The target is the probable GTP-binding protein EngB from Archaeoglobus fulgidus.

Target sequence: MKVKEVIFAGRSNVGKSTLFSALFKFEVRKGKKPGTTIRPNSFQVGSVIFTDLPGFGYVSGYSRNFSERVKDFVVEYIETNARRIVASVEVIDASSFLEIAERWEKRGYIPVEIEMFEFLNDVTPRVFLAANKMDKVDDITNLNKIAEMLGMQPPWEKWRHVIYPVCAKKGEVSALKRDLKQYLLSLNLRDAAKAFR

Starting minibinder sequence: LSRRSRKKYGFHKPTGAEQIEALIPMVLDNHPPEEMEEALDDLEKVIKMLAEGKSLEEVEEEVKKYIEKHKDNPEAKKYMEQALEIVRSLQ

In silico complex, binder last:
Amino acid sequence: MKVKEVIFAGRSNVGKSTLFSALFKFEVRKGKKPGTTIRPNSFQVGSVIFTDLPGFGYVSGYSRNFSERVKDFVVEYIETNARRIVASVEVIDASSFLEIAERWEKRGYIPVEIEMFEFLNDVTPRVFLAANKMDKVDDITNLNKIAEMLGMQPPWEKWRHVIYPVCAKKGEVSALKRDLKQYLLSLNLRDAAKAFR
Amino acid sequence: LSRRSRKKYGFHKPTGAEQIEALIPMVLDNHPPEEMEEALDDLEKVIKMLAEGKSLEEVEEEVKKYIEKHKDNPEAKKYMEQALEIVRSLQ
């Protein structure tokens, strides 16, 4: 049978690799050095490849050219593999997203997380949004503002099939893990269920 | 939705304006806006001058003024120096 793919996308430093490790029995490479080769980290369980894409965004310590090459790679990877991608997980830092996104929008620029969310919804059949680092969020109603910026009318709880508050470092990922696993089962991809912790 | 991103990542050499534009997200991701408002304004003016087809000599002179303007803000000055490097590379 044809191989299917689940991808993880997000900025550098949002805890994407930690979330990947909290969901799955297999480990991925943490962090990357400036100027290193850009490539995905993947493992296959049954008929499903689980892929942790390089973190995008404009991180201090990276040149602007490297940041641009990472974004180009991520977009091109997703477009090239769109036929086999059955789900995408976009990971954001719920504790910092609003502040940074407001900086971009105040100057008339579209925050990269919003652009990626729109892209993933356009080209992949199922998008999960992992709002990570919830342990650093003082007010859970901040998820209403996050939802609204991503084009989802509050209250955010209406969108529990898209928005998943998590704390990857504490392993608090149960709703995302359950729904992602259930989604794969609904596609008759049960041989990948053993990938989940 | 994603078509604007695809056009940006199509296989073409970025224009000078596009190269300067990449400095904007570097500032936005890494600095509080109140520290960098004037620098952002100045970078946006350079982008506009390039987009309007001003001569590279005019743009270079404007960027040199911005380097001096920001001499007391080391981070802003570094971005202006990168802008100058980009403009000179177009000549």

All structures and binding effects described here are computed, and none is measured.

What happens with Asp41Glu, which lengthens a residue in the binder's helix 3 that forms a salt bridge with target Arg107?

Result: The variant is a poorer predicted binder than the start, has no reliable binding pose, and is dropped. The charge is unchanged, so side-chain length probably matters here.

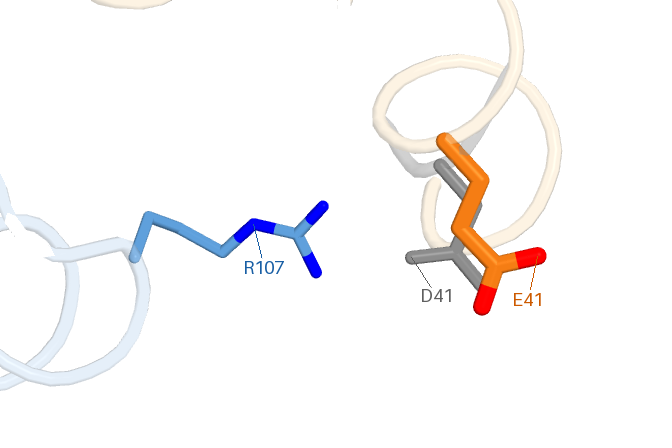
Asp41Glu beside target Arg107, with the old side chain gray, the new one orange and target residues blue. The close-ups each come from a single predicted structure, whose polar contacts are dashed; only those that persist from model to model count as bonds in the text.

What if Asp41Ser removes that charge, while Leu23Arg replaces a helix 2 residue resting against target Arg64?

Result: The pair is predicted to be deleterious, so the starting design stays. Its placement on the target is uncertain. Losing the salt bridge or bringing two arginines together could each be responsible.

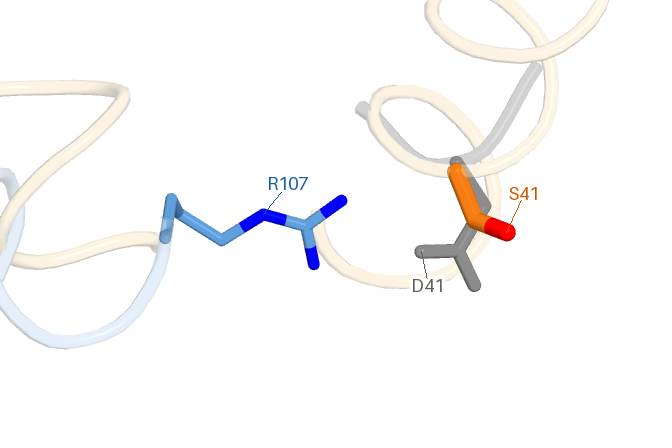
Asp41Ser overlaid on the earlier pose, near target Arg107.

How does Phe11Leu fare, at a binder loop position that only grazes target Glu76?

Result: This is a better predicted binder and becomes the best design so far. The leucine makes no lasting target contact, so the contacts do not explain the gain.

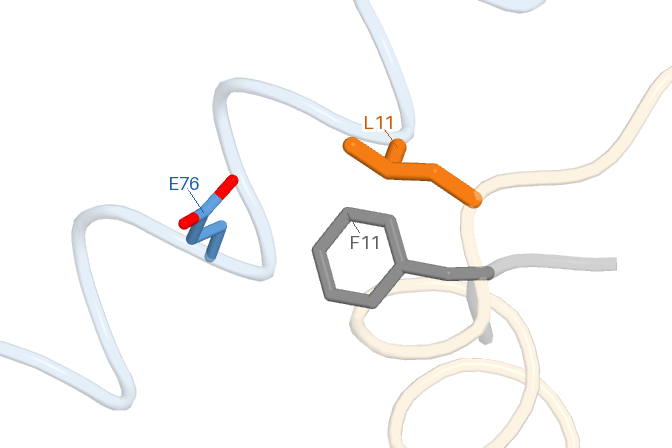
Phe11Leu near target Glu76.

What comes of Arg3Glu in helix 1 and Ala39Val in helix 3, where neither original residue consistently touches the target?

Result: Together they are predicted to be strongly deleterious and are discarded. No dependable pose emerges. The charge reversal may matter, or the branched valine may disturb its helix.

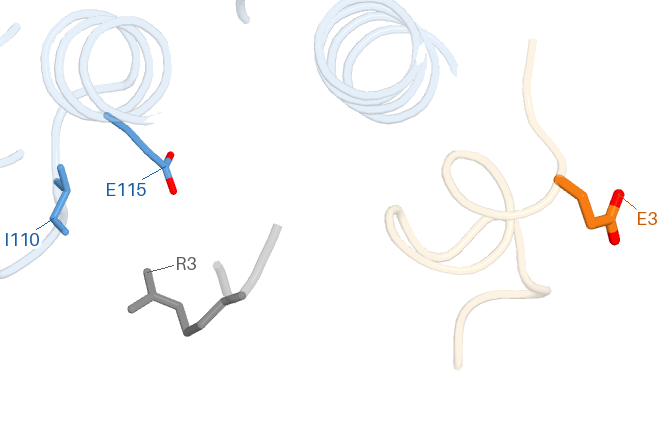
Arg3Glu overlaid on the earlier pose, with target Ile110 and Glu115.

Binder Asp29, in helix 2, forms a salt bridge with target Arg11, hydrogen-bonds to target Trp104 and the Tyr58 backbone, and lies against both aromatic residues. Binder Glu37, in helix 3, pairs with target Arg107. What do Asp29Thr and Glu37Arg do?

Result: They give a much poorer predicted binder, with no clear pose, and are not kept. Threonine cannot form the salt bridge, and the new arginine may repel target Arg107, but the effects cannot be separated.

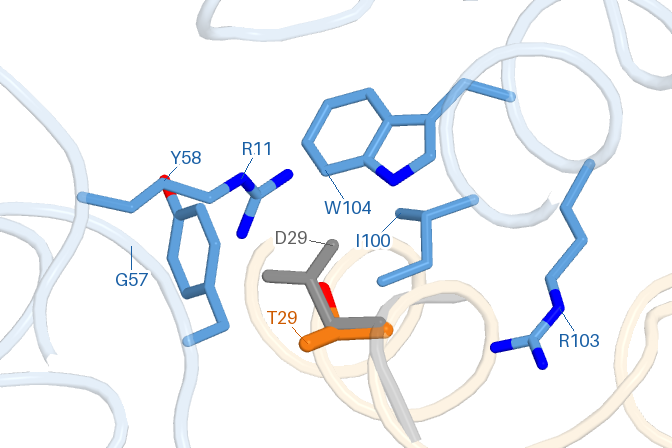
Asp29Thr overlaid on the earlier pose, among target Arg11, Tyr58 and Trp104.

Binder Pro25, in helix 2, sits against target Tyr58 and Trp104, while binder Ile47, in helix 3, has no stable target contact. What follows from Pro25Phe with Ile47Met?

Result: This combination is predicted to be strongly deleterious and is set aside. The binder cannot be placed with confidence, perhaps because this version of the fold accommodates the new side chains poorly.

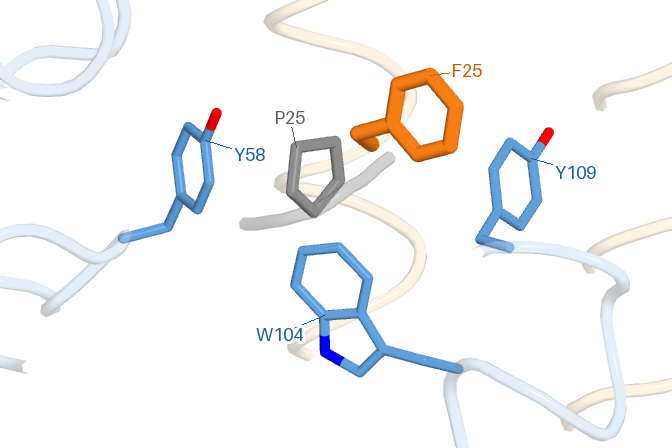
Pro25Phe overlaid on the earlier pose, with target Tyr58, Trp104 and Tyr109.

The binder's N-terminal Leu1 now touches target Glu115 and Phe119, and its Asn30, in helix 2, hydrogen-bonds to the backbone of target Tyr58. How about Leu1Gln with Asn30Leu?

Result: The variant is a poorer predicted binder, its pose is uncertain, and it is dropped. Leucine's side chain cannot make the hydrogen bond, though lost nonpolar contact at the terminus could also contribute.

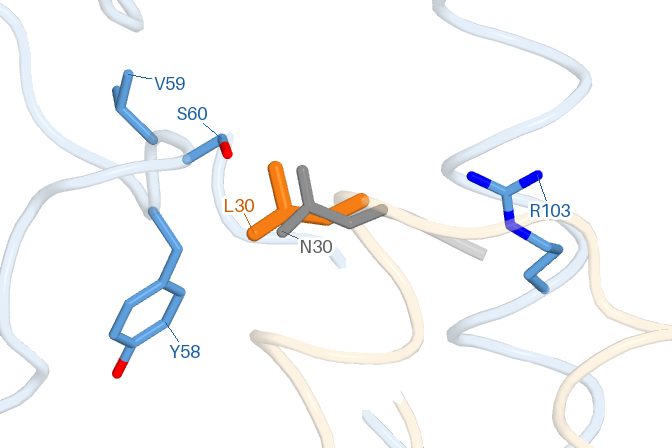
Asn30Leu near target Tyr58, Val59 and Ser60.

Binder Leu28, in helix 2, leans on target Arg103 and Trp104, and its backbone hydrogen-bonds to that arginine. Binder Ile86, in helix 5, touches target Arg64. What if both turn polar, through Leu28Glu and Ile86Gln?

Result: The change is predicted to be highly deleterious and is not adopted. There is no reliable pose to inspect, but lost hydrophobic packing at either site is a plausible cause.

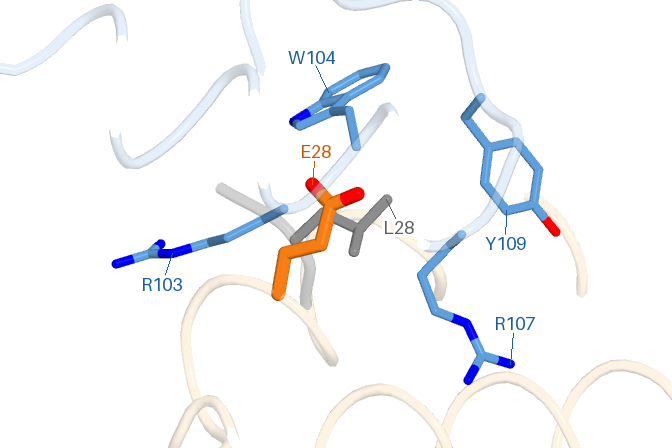
Leu28Glu overlaid on the earlier pose, with target Arg103 and Trp104.

What if Pro25Phe, facing target Tyr58 and Trp104, comes with Met36Phe, at a binder loop position with no persistent target contact?

Result: The pair is predicted to be beneficial, and both replacements enter the best design so far. Binder Phe25 keeps proline's partners and adds target Tyr109, which binder Glu21 now touches too. Broader aromatic packing may help, but Pro25Phe fares badly alongside Ile47Met, so the surrounding residues appear to matter.

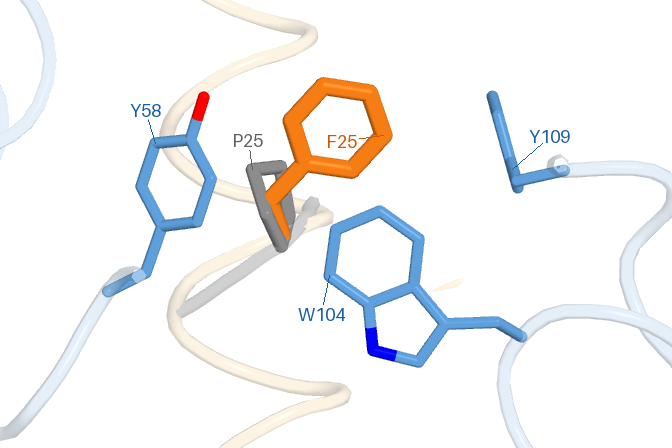
Pro25Phe among target Tyr58, Trp104 and Tyr109.

What does Phe25Met do, exchanging the ring against target Tyr58, Trp104 and Tyr109 for a flexible chain?

Result: It yields a much poorer predicted binder with no settled pose, so phenylalanine stays. Since both proline and phenylalanine can fit here, this aromatic patch may prefer a rigid ring to hydrophobicity alone.

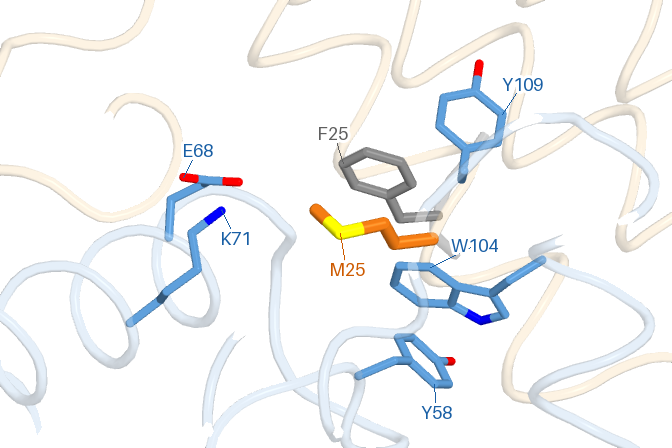
Phe25Met with target Tyr58, Trp104 and Tyr109.

Binder Glu21, in helix 2, touches target Tyr109, and binder Leu40, in helix 3, touches target Arg107. How do Glu21Pro and Leu40Pro fare?

Result: Predicted to be strongly deleterious, they leave no convincing pose and are discarded. Proline lacks the backbone amide hydrogen that helices rely on, so either helix may be distorted.

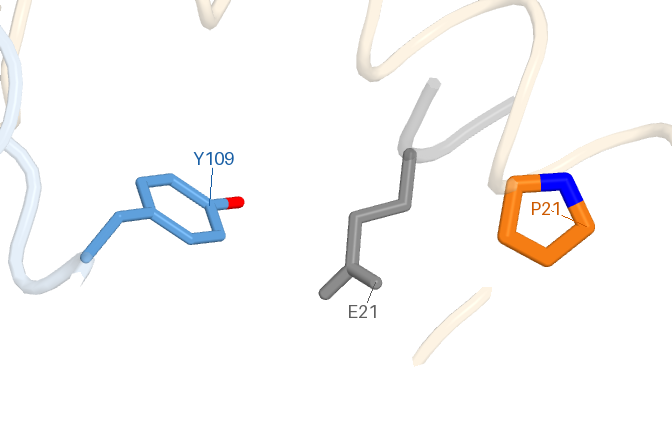
Glu21Pro overlaid on the earlier pose, near target Tyr109.

What about Met26Leu, at a helix 2 position lying against target Tyr58 and Arg64?

Result: The replacement is predicted to be neutral, and methionine stays. Leucine keeps both partners, suggesting that either nonpolar side chain serves. Elsewhere, binder Leu1 gains contact with target Glu115, while binder Arg6 loses contact with target Glu79.

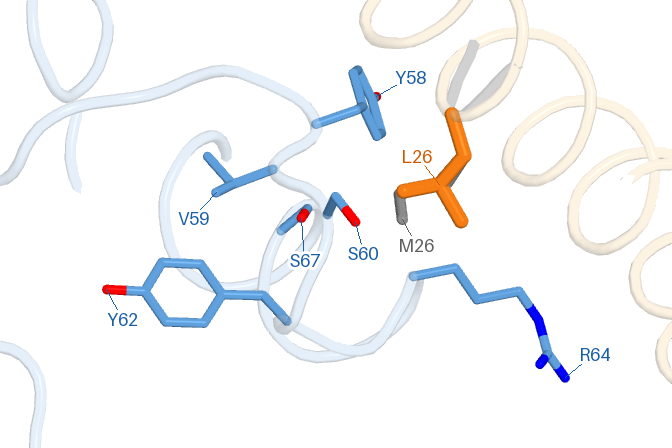
Met26Leu with target Tyr58 and Arg64.

What happens when Arg3Glu in helix 1 joins Ile47Met in helix 3, replacing two residues without regular target contact?

Result: The variant is a better predicted binder, and both replacements are kept. Binder Glu3 has no lasting target contact, binder Met47 only brushes target Tyr109, and binder Arg6 loses its packing and salt bridge with target Glu79. These contacts do not explain the gain. Binder Phe25 and Met47 now coexist, perhaps helped by Phe36 or Glu3, and the tolerance of Arg3Glu casts suspicion on its earlier partner, Ala39Val.

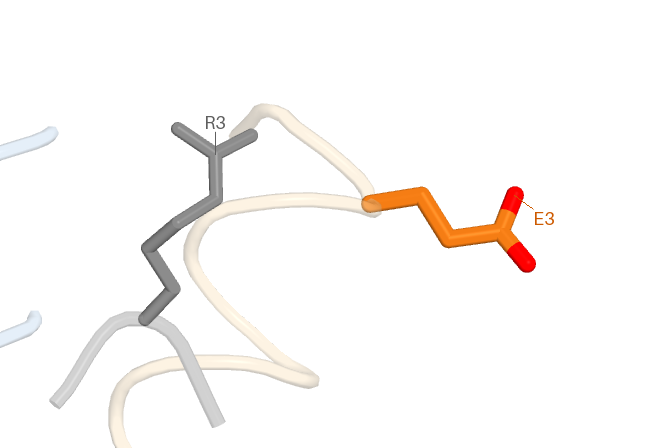
Arg3Glu, with the old binder overlaid on the new pose and no target residue close enough to draw.

Binder Leu28 now touches target Tyr109 as well as Arg103 and Trp104. What is the effect of shortening it with Leu28Val?

Result: This is a much poorer predicted binder, so leucine stays. Valine retains the backbone hydrogen bond and the packing with target Arg103 and Trp104, and binder Asp29 gains a backbone hydrogen bond to that arginine. However, valine misses target Tyr109. Its shorter reach, and possibly its lower helix preference, may account for the drop.

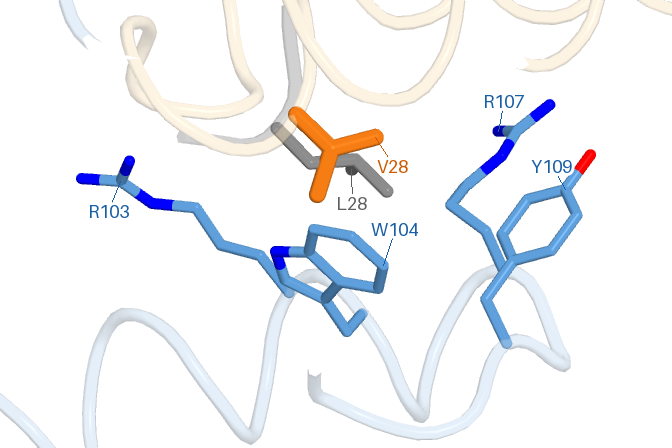
Leu28Val among target Arg103, Trp104 and Tyr109.

What of Leu23Gln with Met26Leu, where both original helix 2 residues touch target Arg64 and the methionine also touches target Tyr58?

Result: The pair is predicted to be strongly deleterious, gives no trustworthy pose, and is dropped. Met26Leu alone is neutral in an earlier design, so Leu23Gln is the likelier cause. Both polar replacements at this position may pack less well along the carbon chain of target Arg64.

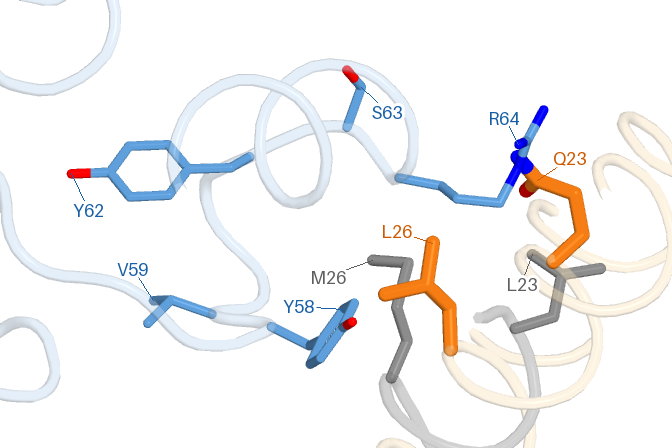
Met26Leu and Leu23Gln overlaid on the earlier pose, near target Tyr58 and Arg64.

The best design overall carries Arg3Glu, Phe11Leu, Pro25Phe, Met36Phe and Ile47Met, and is a much better predicted binder than the start, with a confidently modelled interface.

Final sequence: LSERSRKKYGLHKPTGAEQIEALIFMVLDNHPPEEFEEALDDLEKVMKMLAEGKSLEEVEEEVKKYIEKHKDNPEAKKYMEQALEIVRSLQ

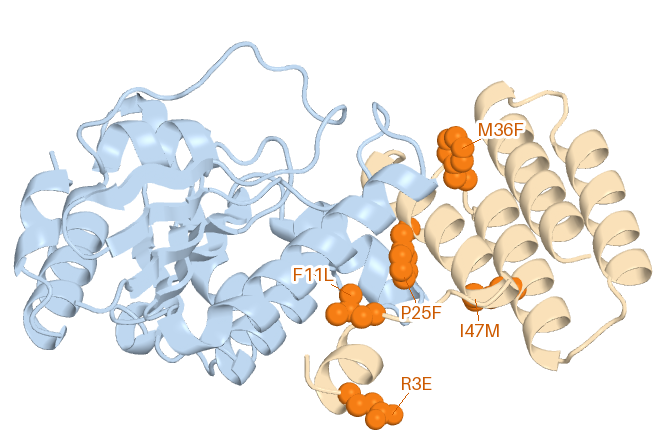
The final complex, with the target pale blue, the binder pale orange and side chains that differ from the start as orange spheres.

The predictions favor a binder whose helix 2 presents a nonpolar face to target Tyr58, Trp104, Tyr109 and Arg64. On the binder, that means leucine at 23, a ring at 25 (phenylalanine, given suitable neighbors), methionine or leucine at 26, and the full reach of leucine at 28. Polar anchors sit alongside: binder Asp29 engages target Arg11, Tyr58 and Trp104, and binder Asn30 hydrogen-bonds to the target backbone at Tyr58 and Ser60. In helix 3, binder Glu37, Asp41 and Glu44 surround target Arg107 with negative charge, with the shorter acid preferred at 41.

The predictions disfavor methionine at binder position 25 and valine at 28. On the less certain evidence of paired replacements, they also disfavor removing the polar anchors, making the nonpolar face polar, and adding prolines to the contacting helices. Positions with little target contact matter too, and are best judged in combination.